The site on the ATP-dependent Clp protease adapter protein ClpS, from Pseudobdellovibrionaceae, poses a problem of mixed chemistry: a nanobody must cover hydrophobic strand residues while also satisfying a largely polar helix and a loop carrying both charges. Every structure here is predicted, and every change in binding is a computational model's judgment of those interfaces, not a measurement.

Target: MTRTGIETEDQIQEQTTKPKMFVVFVHNDPVTPRGFVVEVLTRYFQKNAEQATQIMMTAHTQGMGAVGVYTLEIAETRSSIANQYAREQGFPLHFSVQEEDQK

Starting nanobody: QVQLQESGGGLVQAGGSLRLSCAASGRTDSIGSVGWFRQAPGKEREFVAAINWNDGSTKYVDSVKGRFTISRDNSKNTVYLEMNSLKPEDTAVYYCGALNLPVDSARSRLYYNYWGQGTQVTVSS

Co-folded model of the target and the binder:
């Protein structure tokens, strides 16, 4: 309970129901070619070549890179489609979904 | 695309001071925040400080509060980290990062997609 009595509880139910946001991450792996990562980012996440390259390089240096911020339904749908495409092409490239860190 | 260049690192005695600079160029209008992170050998890159590009608000990791100050030169696309009262445990490679995602927190290294090459800070006892 965040705060305060009966008044707060009523208002919280009505005024704080914004959708939770989720971050999609792309994960580094030793097998997937850099060009394929860029292709998937541009095709399934609407990144231009410059954005896709920076996300791919972040994944390379940090282990994973943030792709974008979405509602849960969109994050899961795009990640699932991208993962399926990667498997169909024979690569272990992986996209995951995590709730945004609020702190 | 955003390009970041750190400078100002070096060797300093414990108790000393350094000022790091992070010069941003390219599409700097897409920046939401700039953060400083540091990485000691064998450790993950850890959050040090961040400044919000729009409202100028700042955040710090507890271990540097009162010793480090992050600021931005409004006439330049440059962010500074003034480091005072340096300790040997502050020894690390310091990286600046730019965050261009619509997230509420600037503390997570994983949200940053633009990074400089890093500048070494060594604090001798």
């Amino acid at each position: 309970m965040t705060r305060t009595g009966i008044e707060t509880e009523d208002q919280i139910q009505e005024q704080t129901t914004k959708p939770k946001m989720f971050v999609v991450f792309v994960h580094n792996d030793p097998v997937t070619p850099r060009g394929f990562v860029v292709e998937v980012l541009t095709r399934y996440f609407q990144k231009n070549a410059e954005q896709a390259t920076q996300i791919m390089m972040t994944a390379h240096t940090q282990g994973m890179g943030a792709v974008g911020v979405y509602t849960l339904e969109i994050a899961e749908t795009r990640s699932s489609i991208a993962n399926q495409y990667a498997r169909e092409q024979g690569f272990p490239l992986h996209f995951s979904v995590q709730e945004e860190d609020q702190k | 695309q955003v390009q970041l260049q750190e400078s100002g690192g070096g060797l300093v005695q414990a108790g000393g001071s350094l000022r790091l600079s992070c010069a941003a160029s390219g599409r700097t209008d897409s920046i939401g925040s700039v953060g400083w992170f540091r990485q000691a050998p064998g450790k993950e890159r850890e959050f040090v400080a961040a400044i919000n590009w729009n409202d100028g608000s700042t955040k710090y990791v507890d271990s540097v509060k009162g010793r480090f100050t992050i600021s931005r030169d409004n006439s330049k696309n440059t962010v500074y980290l003034e480091m005072n009262s340096l300790k040997p445990e502050d020894t690390a490679v310091y990286y600046c990062g730019a965050l261009n995602l619509p997230v509420d927190s600037a503390r997570s290294r994983l949200y940053y997609n633009y990074w400089g090459q890093g500048t070494q800070v060594t604090v001798s006892s």

Numbering runs sequentially along each chain, without an antibody scheme. The starting design, our first lead, engages mostly through CDR3. Each mutant is made from the current lead and compared with it.

The first mutant changes S to N at position 105, L to I at 110 and Y to E at 114, and is predicted to impair binding severely. Binder L110 originally rests against target F25 and M64, and Y114 against target Q54. The mutant cannot be placed reliably, so its contacts are unknown.

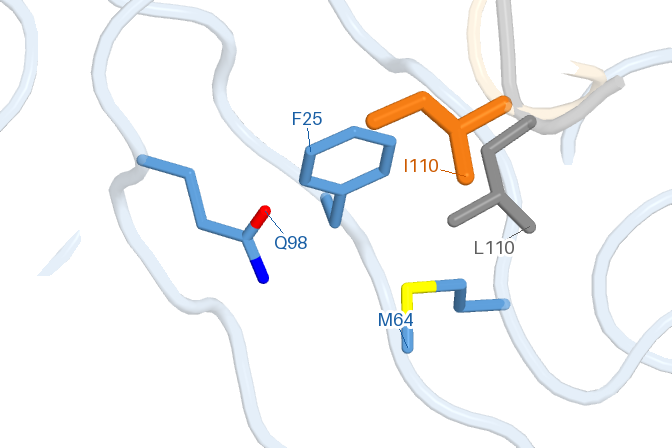
L to I at position 110 near target F25, M64 and Q98, overlaid on the lead's pose, with the old side chain gray, the new orange and the target blue. In every panel, a dashed line is a polar contact in that particular model; the description keeps to bonds found in a majority of the models.

Changing L to V at position 101, P to I at 102 and D to E at 104 is predicted to impair binding greatly. No dependable pose emerges. Binder P102 lies against target V69 in the lead, and losing its rigid ring may loosen CDR3, though any of the three mutations could be responsible.

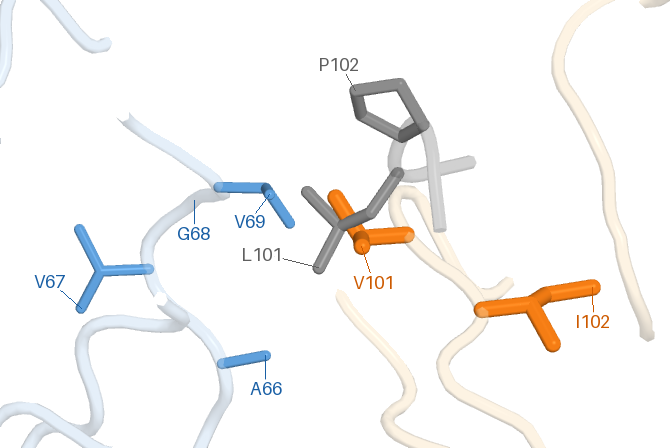
L to V at position 101 and P to I at 102, with target A66, V67, G68 and V69.

With V to R at position 103, R to S at 109 and Y to N at 111, binding is predicted to be impaired. The nanobody docks differently, bringing its R103 near the like-charged target R78, and position 109 loses its hydrogen bond to target Q62. Binder N111 bonds to the backbone of target V69 but abandons the tyrosine's contacts with V23, F25 and D101.

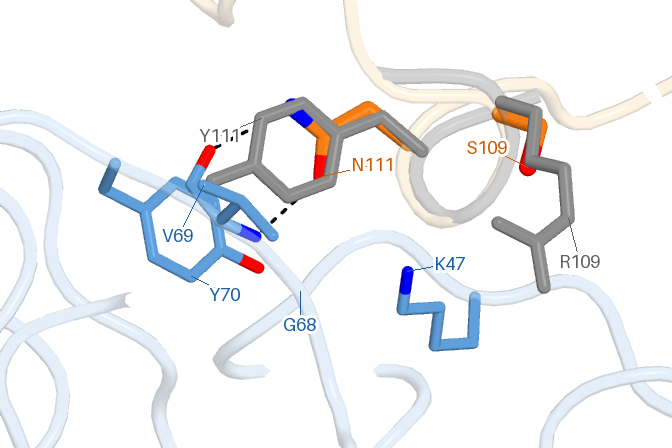
Y to N at position 111 and R to S at 109, with the old binder overlaid on the new pose, near target K47, G68, V69 and Y70.

D to P at position 104, R to L at 107, L to M at 110 and N to M at 113 together are predicted to impair binding sharply. In the lead, binder N113 hydrogen-bonds to target T58 and the A66 backbone, and the D104 backbone bonds to target E100. Proline constrains that backbone, but with the pose unresolved the cause stays open.

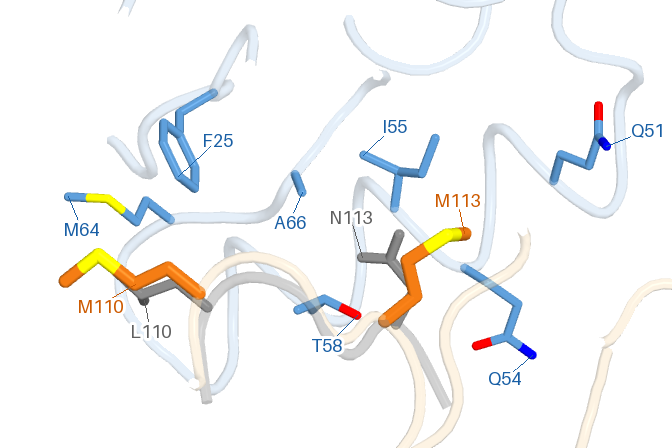
N to M at position 113 and L to M at 110, with target residues including F25, I55, T58 and M64.

The next mutant, V to I at position 34, S to N at 108, L to N at 110 and N to S at 113, is predicted to impair binding heavily. Its placement is uncertain. The small, polar binder N110 may cover target F25 and M64 less well than leucine.

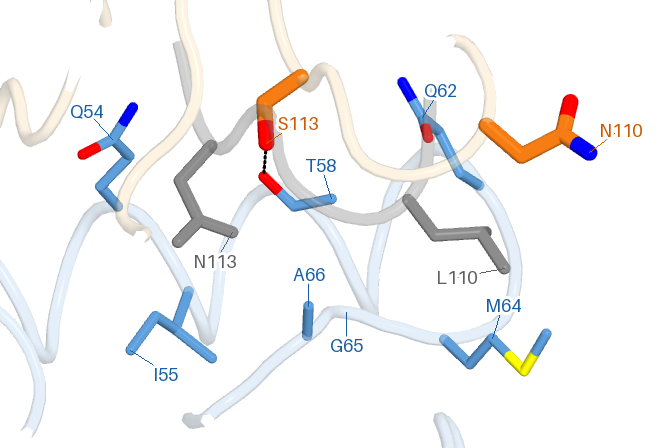
N to S at position 113 and L to N at 110, with target residues including I55, T58, M64 and A66.

Combining R to H at position 27, L to T at 110 and Y to D at 114 is predicted to impair binding badly. No credible complex forms in the model. Binder R27, in CDR1, has no lasting contact to lose, so suspicion falls on the smaller side chains replacing those against target F25, M64 and Q54.

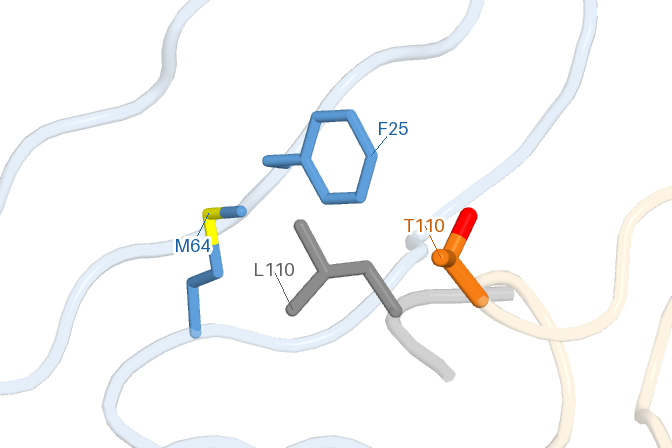
L to T at position 110, with target F25 and M64.

N to D at position 100, V to L at 103 and L to H at 110 are predicted to improve binding. Binder H110 keeps leucine's contacts, reaches target Q62, hydrogen-bonds to the M64 backbone and pairs main chain to main chain with A66. Its ring plausibly suits a hydrophobic patch edged by exposed backbone. Binder L103 adds target V69 to its contact with E100, while binder D100 stays off the interface. The three share the credit, and this mutant becomes the current lead.

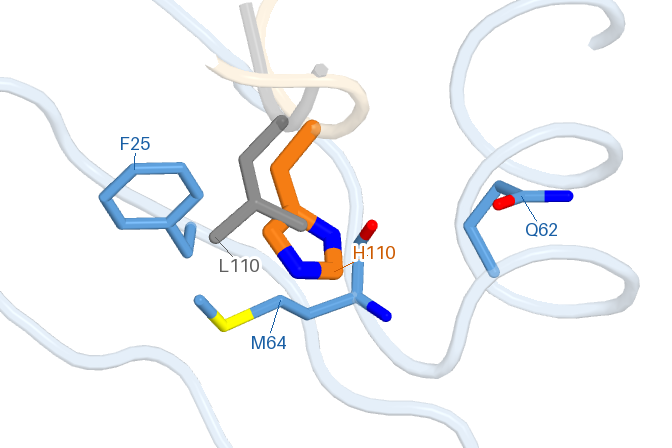
L to H at position 110, with target F25, Q62 and M64.

On its own, N to E at position 113 is predicted to impair binding drastically. The asparagine touches target Q54 and I55 and bonds to T58 and A66, whereas the mutant finds no trustworthy pose. A longer, charged side chain is probably costly to bury here.

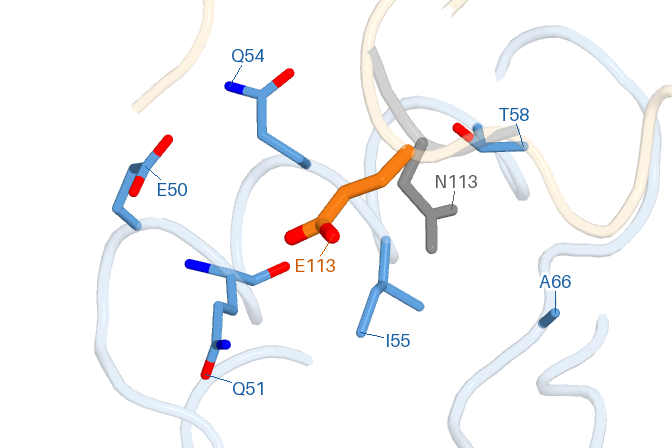
N to E at position 113, overlaid on the lead's pose, with target residues including Q54, I55, T58 and A66.

S to K at position 105, H to Y at 110 and N to L at 113 are predicted to impair binding by a wide margin. Binder K105 gains a salt bridge to target E100, but Y110 lacks histidine's bond to the M64 backbone, and L113 retains only target Q54. The pose shifts, and binder P102 and L103 leave target V69. One new ion pair apparently cannot offset these losses.

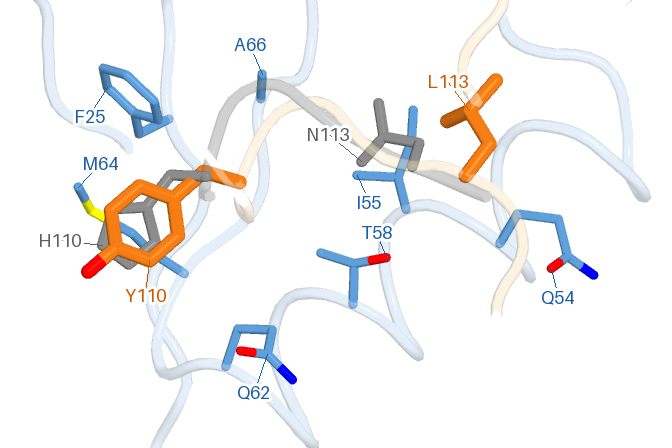
H to Y at position 110 and N to L at 113, with target residues including F25, Q54, T58 and M64.

For N to S at position 54, D to N at 104, S to N at 108 and N to V at 113, binding is predicted to improve. Binder N104 keeps the backbone bond to target E100 without the like charge, and N108 gains a hydrogen bond to target D101. Binder V113 sits against target I55 and bonds to T58 through its backbone, so asparagine is not essential there. Binder S54, in CDR2, makes no stable contact. Although binder S105 and Y112 lose backbone bonds, all four mutations carry forward.

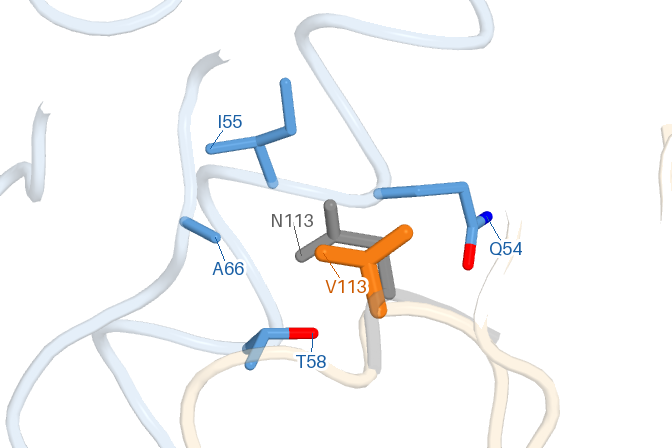
N to V at position 113, with target Q54, I55, T58 and A66.

A lone R to I at position 109 is predicted to impair binding. Both side chains only graze target Q62, but binder framework residue R45 loses its contact with that glutamine, suggesting an indirect effect.

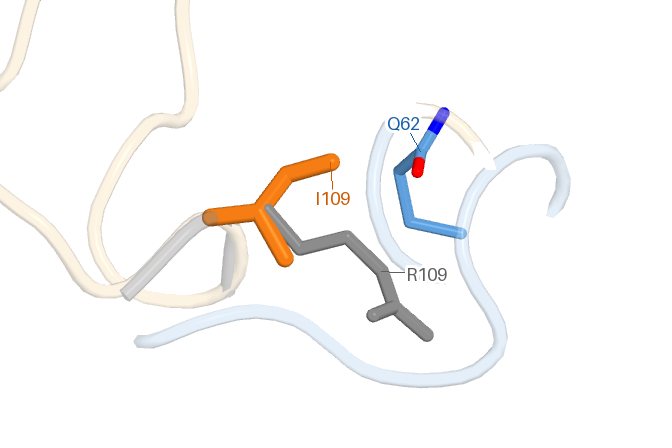
R to I at position 109, with target Q62.

Substituting Y to K at position 112 is predicted to impair binding profoundly, leaving the pose undetermined. The tyrosine merely brushes target T58, so contacts do not explain the loss. It may support the shape of CDR3.

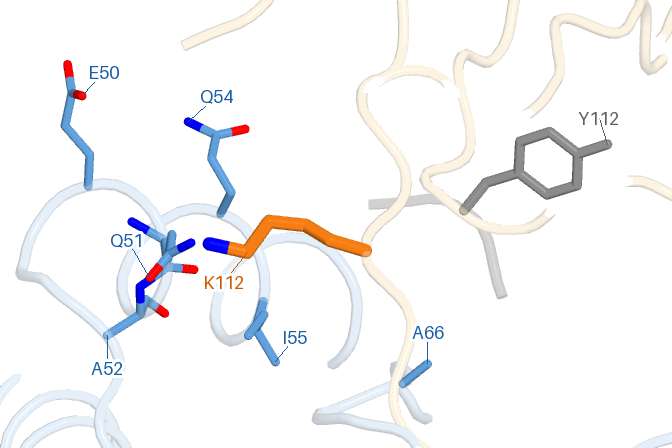
Y to K at position 112, overlaid on the lead's pose, with target residues including Q51, Q54, I55 and A66.

Together, N to L at position 108, Y to F at 111 and Y to L at 114 are predicted to impair binding steeply. No reliable pose results. The first two remove polar groups from residues that hydrogen-bond to target D101, and the third removes the ring beside target Q54. Their effects cannot be separated.

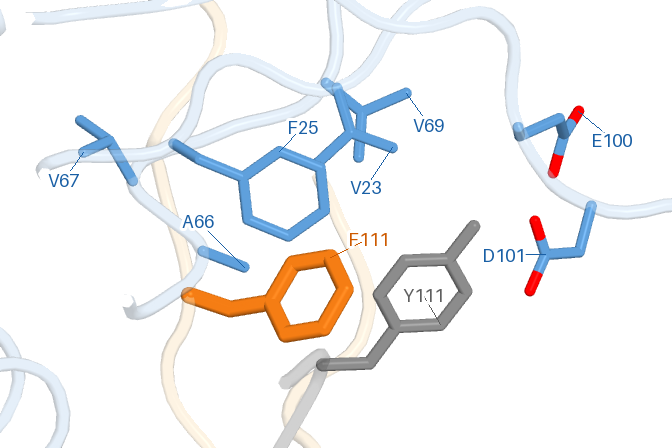
Y to F at position 111, overlaid on the lead's pose, with target residues including V23, F25 and D101.

The single mutation N to R at position 104 is predicted to improve binding. Binder R104 preserves the backbone bond to target E100, lies along that glutamate, forms a salt bridge with it and hydrogen-bonds to target Q102. These gains seem to outweigh the nearby positive charge of target K18. This is now the current lead.

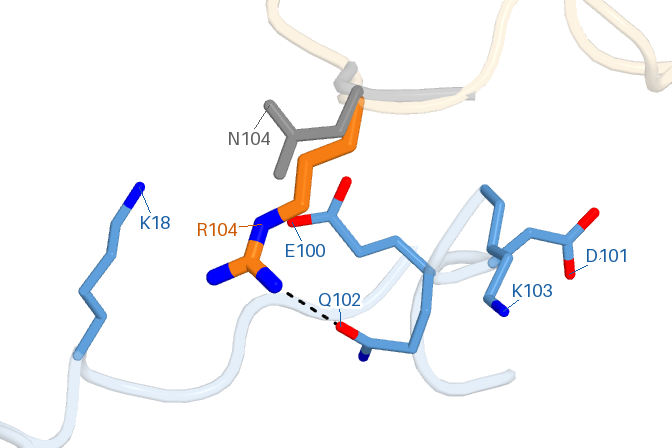
N to R at position 104, with target K18, E100, D101, Q102 and K103.

L to W at position 103, R to D at 104, N to E at 108 and V to H at 113 are predicted to impair binding markedly. In a shifted pose, binder H113 touches more of the target helix, but W103 and E108 lose their hold on the target, and D104 replaces the salt bridge with a like charge beside target E100.

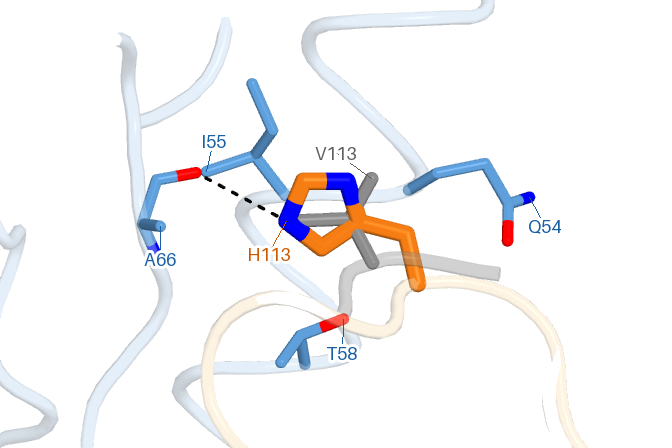
V to H at position 113, with target Q54, I55, T58 and A66.

Changing R to G at position 107 is predicted to impair binding. The arginine only skims target K103, yet without it binder R104 no longer lies snugly against target E100. Glycine may make this stretch too flexible.

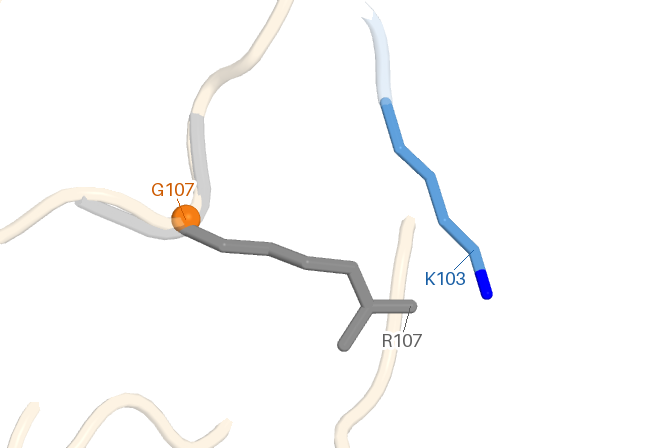
R to G at position 107, with target K103.

The best design overall is the lead that gained R104, predicted to bind far better than the start. It carries binder S54, D100, L103, R104, N108, H110 and V113.

Final nanobody: QVQLQESGGGLVQAGGSLRLSCAASGRTDSIGSVGWFRQAPGKEREFVAAINWSDGSTKYVDSVKGRFTISRDNSKNTVYLEMNSLKPEDTAVYYCGALDLPLRSARNRHYYVYWGQGTQVTVSS

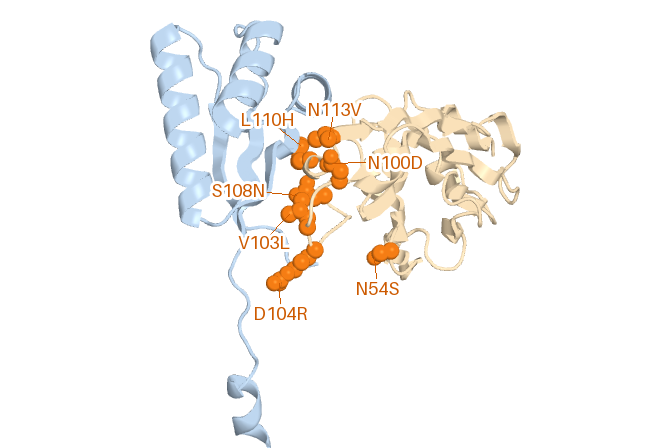
The final complex, with the target pale blue, the binder pale orange and side chains that differ from the start as orange spheres.

Against this target, the predictions favor a CDR3 that covers the hydrophobic strands and meets the acidic loop with hydrogen-bond donors and positive charge. Binder H110 and Y111 supply rings that cover target F25, M64 and V23 while bonding to target backbone. Nonpolar L101, P102 and L103 gather around target V69. Arginine at 104, the one gain isolated by a single mutation, complements target E100, and neutral, polar N108 serves target D101. Position 113 accepts a compact, uncharged asparagine or valine beside target I55 and T58, with binder Y114 against target Q54.

The predictions disfavor glutamate at 113 and, less directly, acids at 104 and 114. They also favor keeping binder R107, R109 and Y112, where replacements lower predicted binding despite sparse direct contact.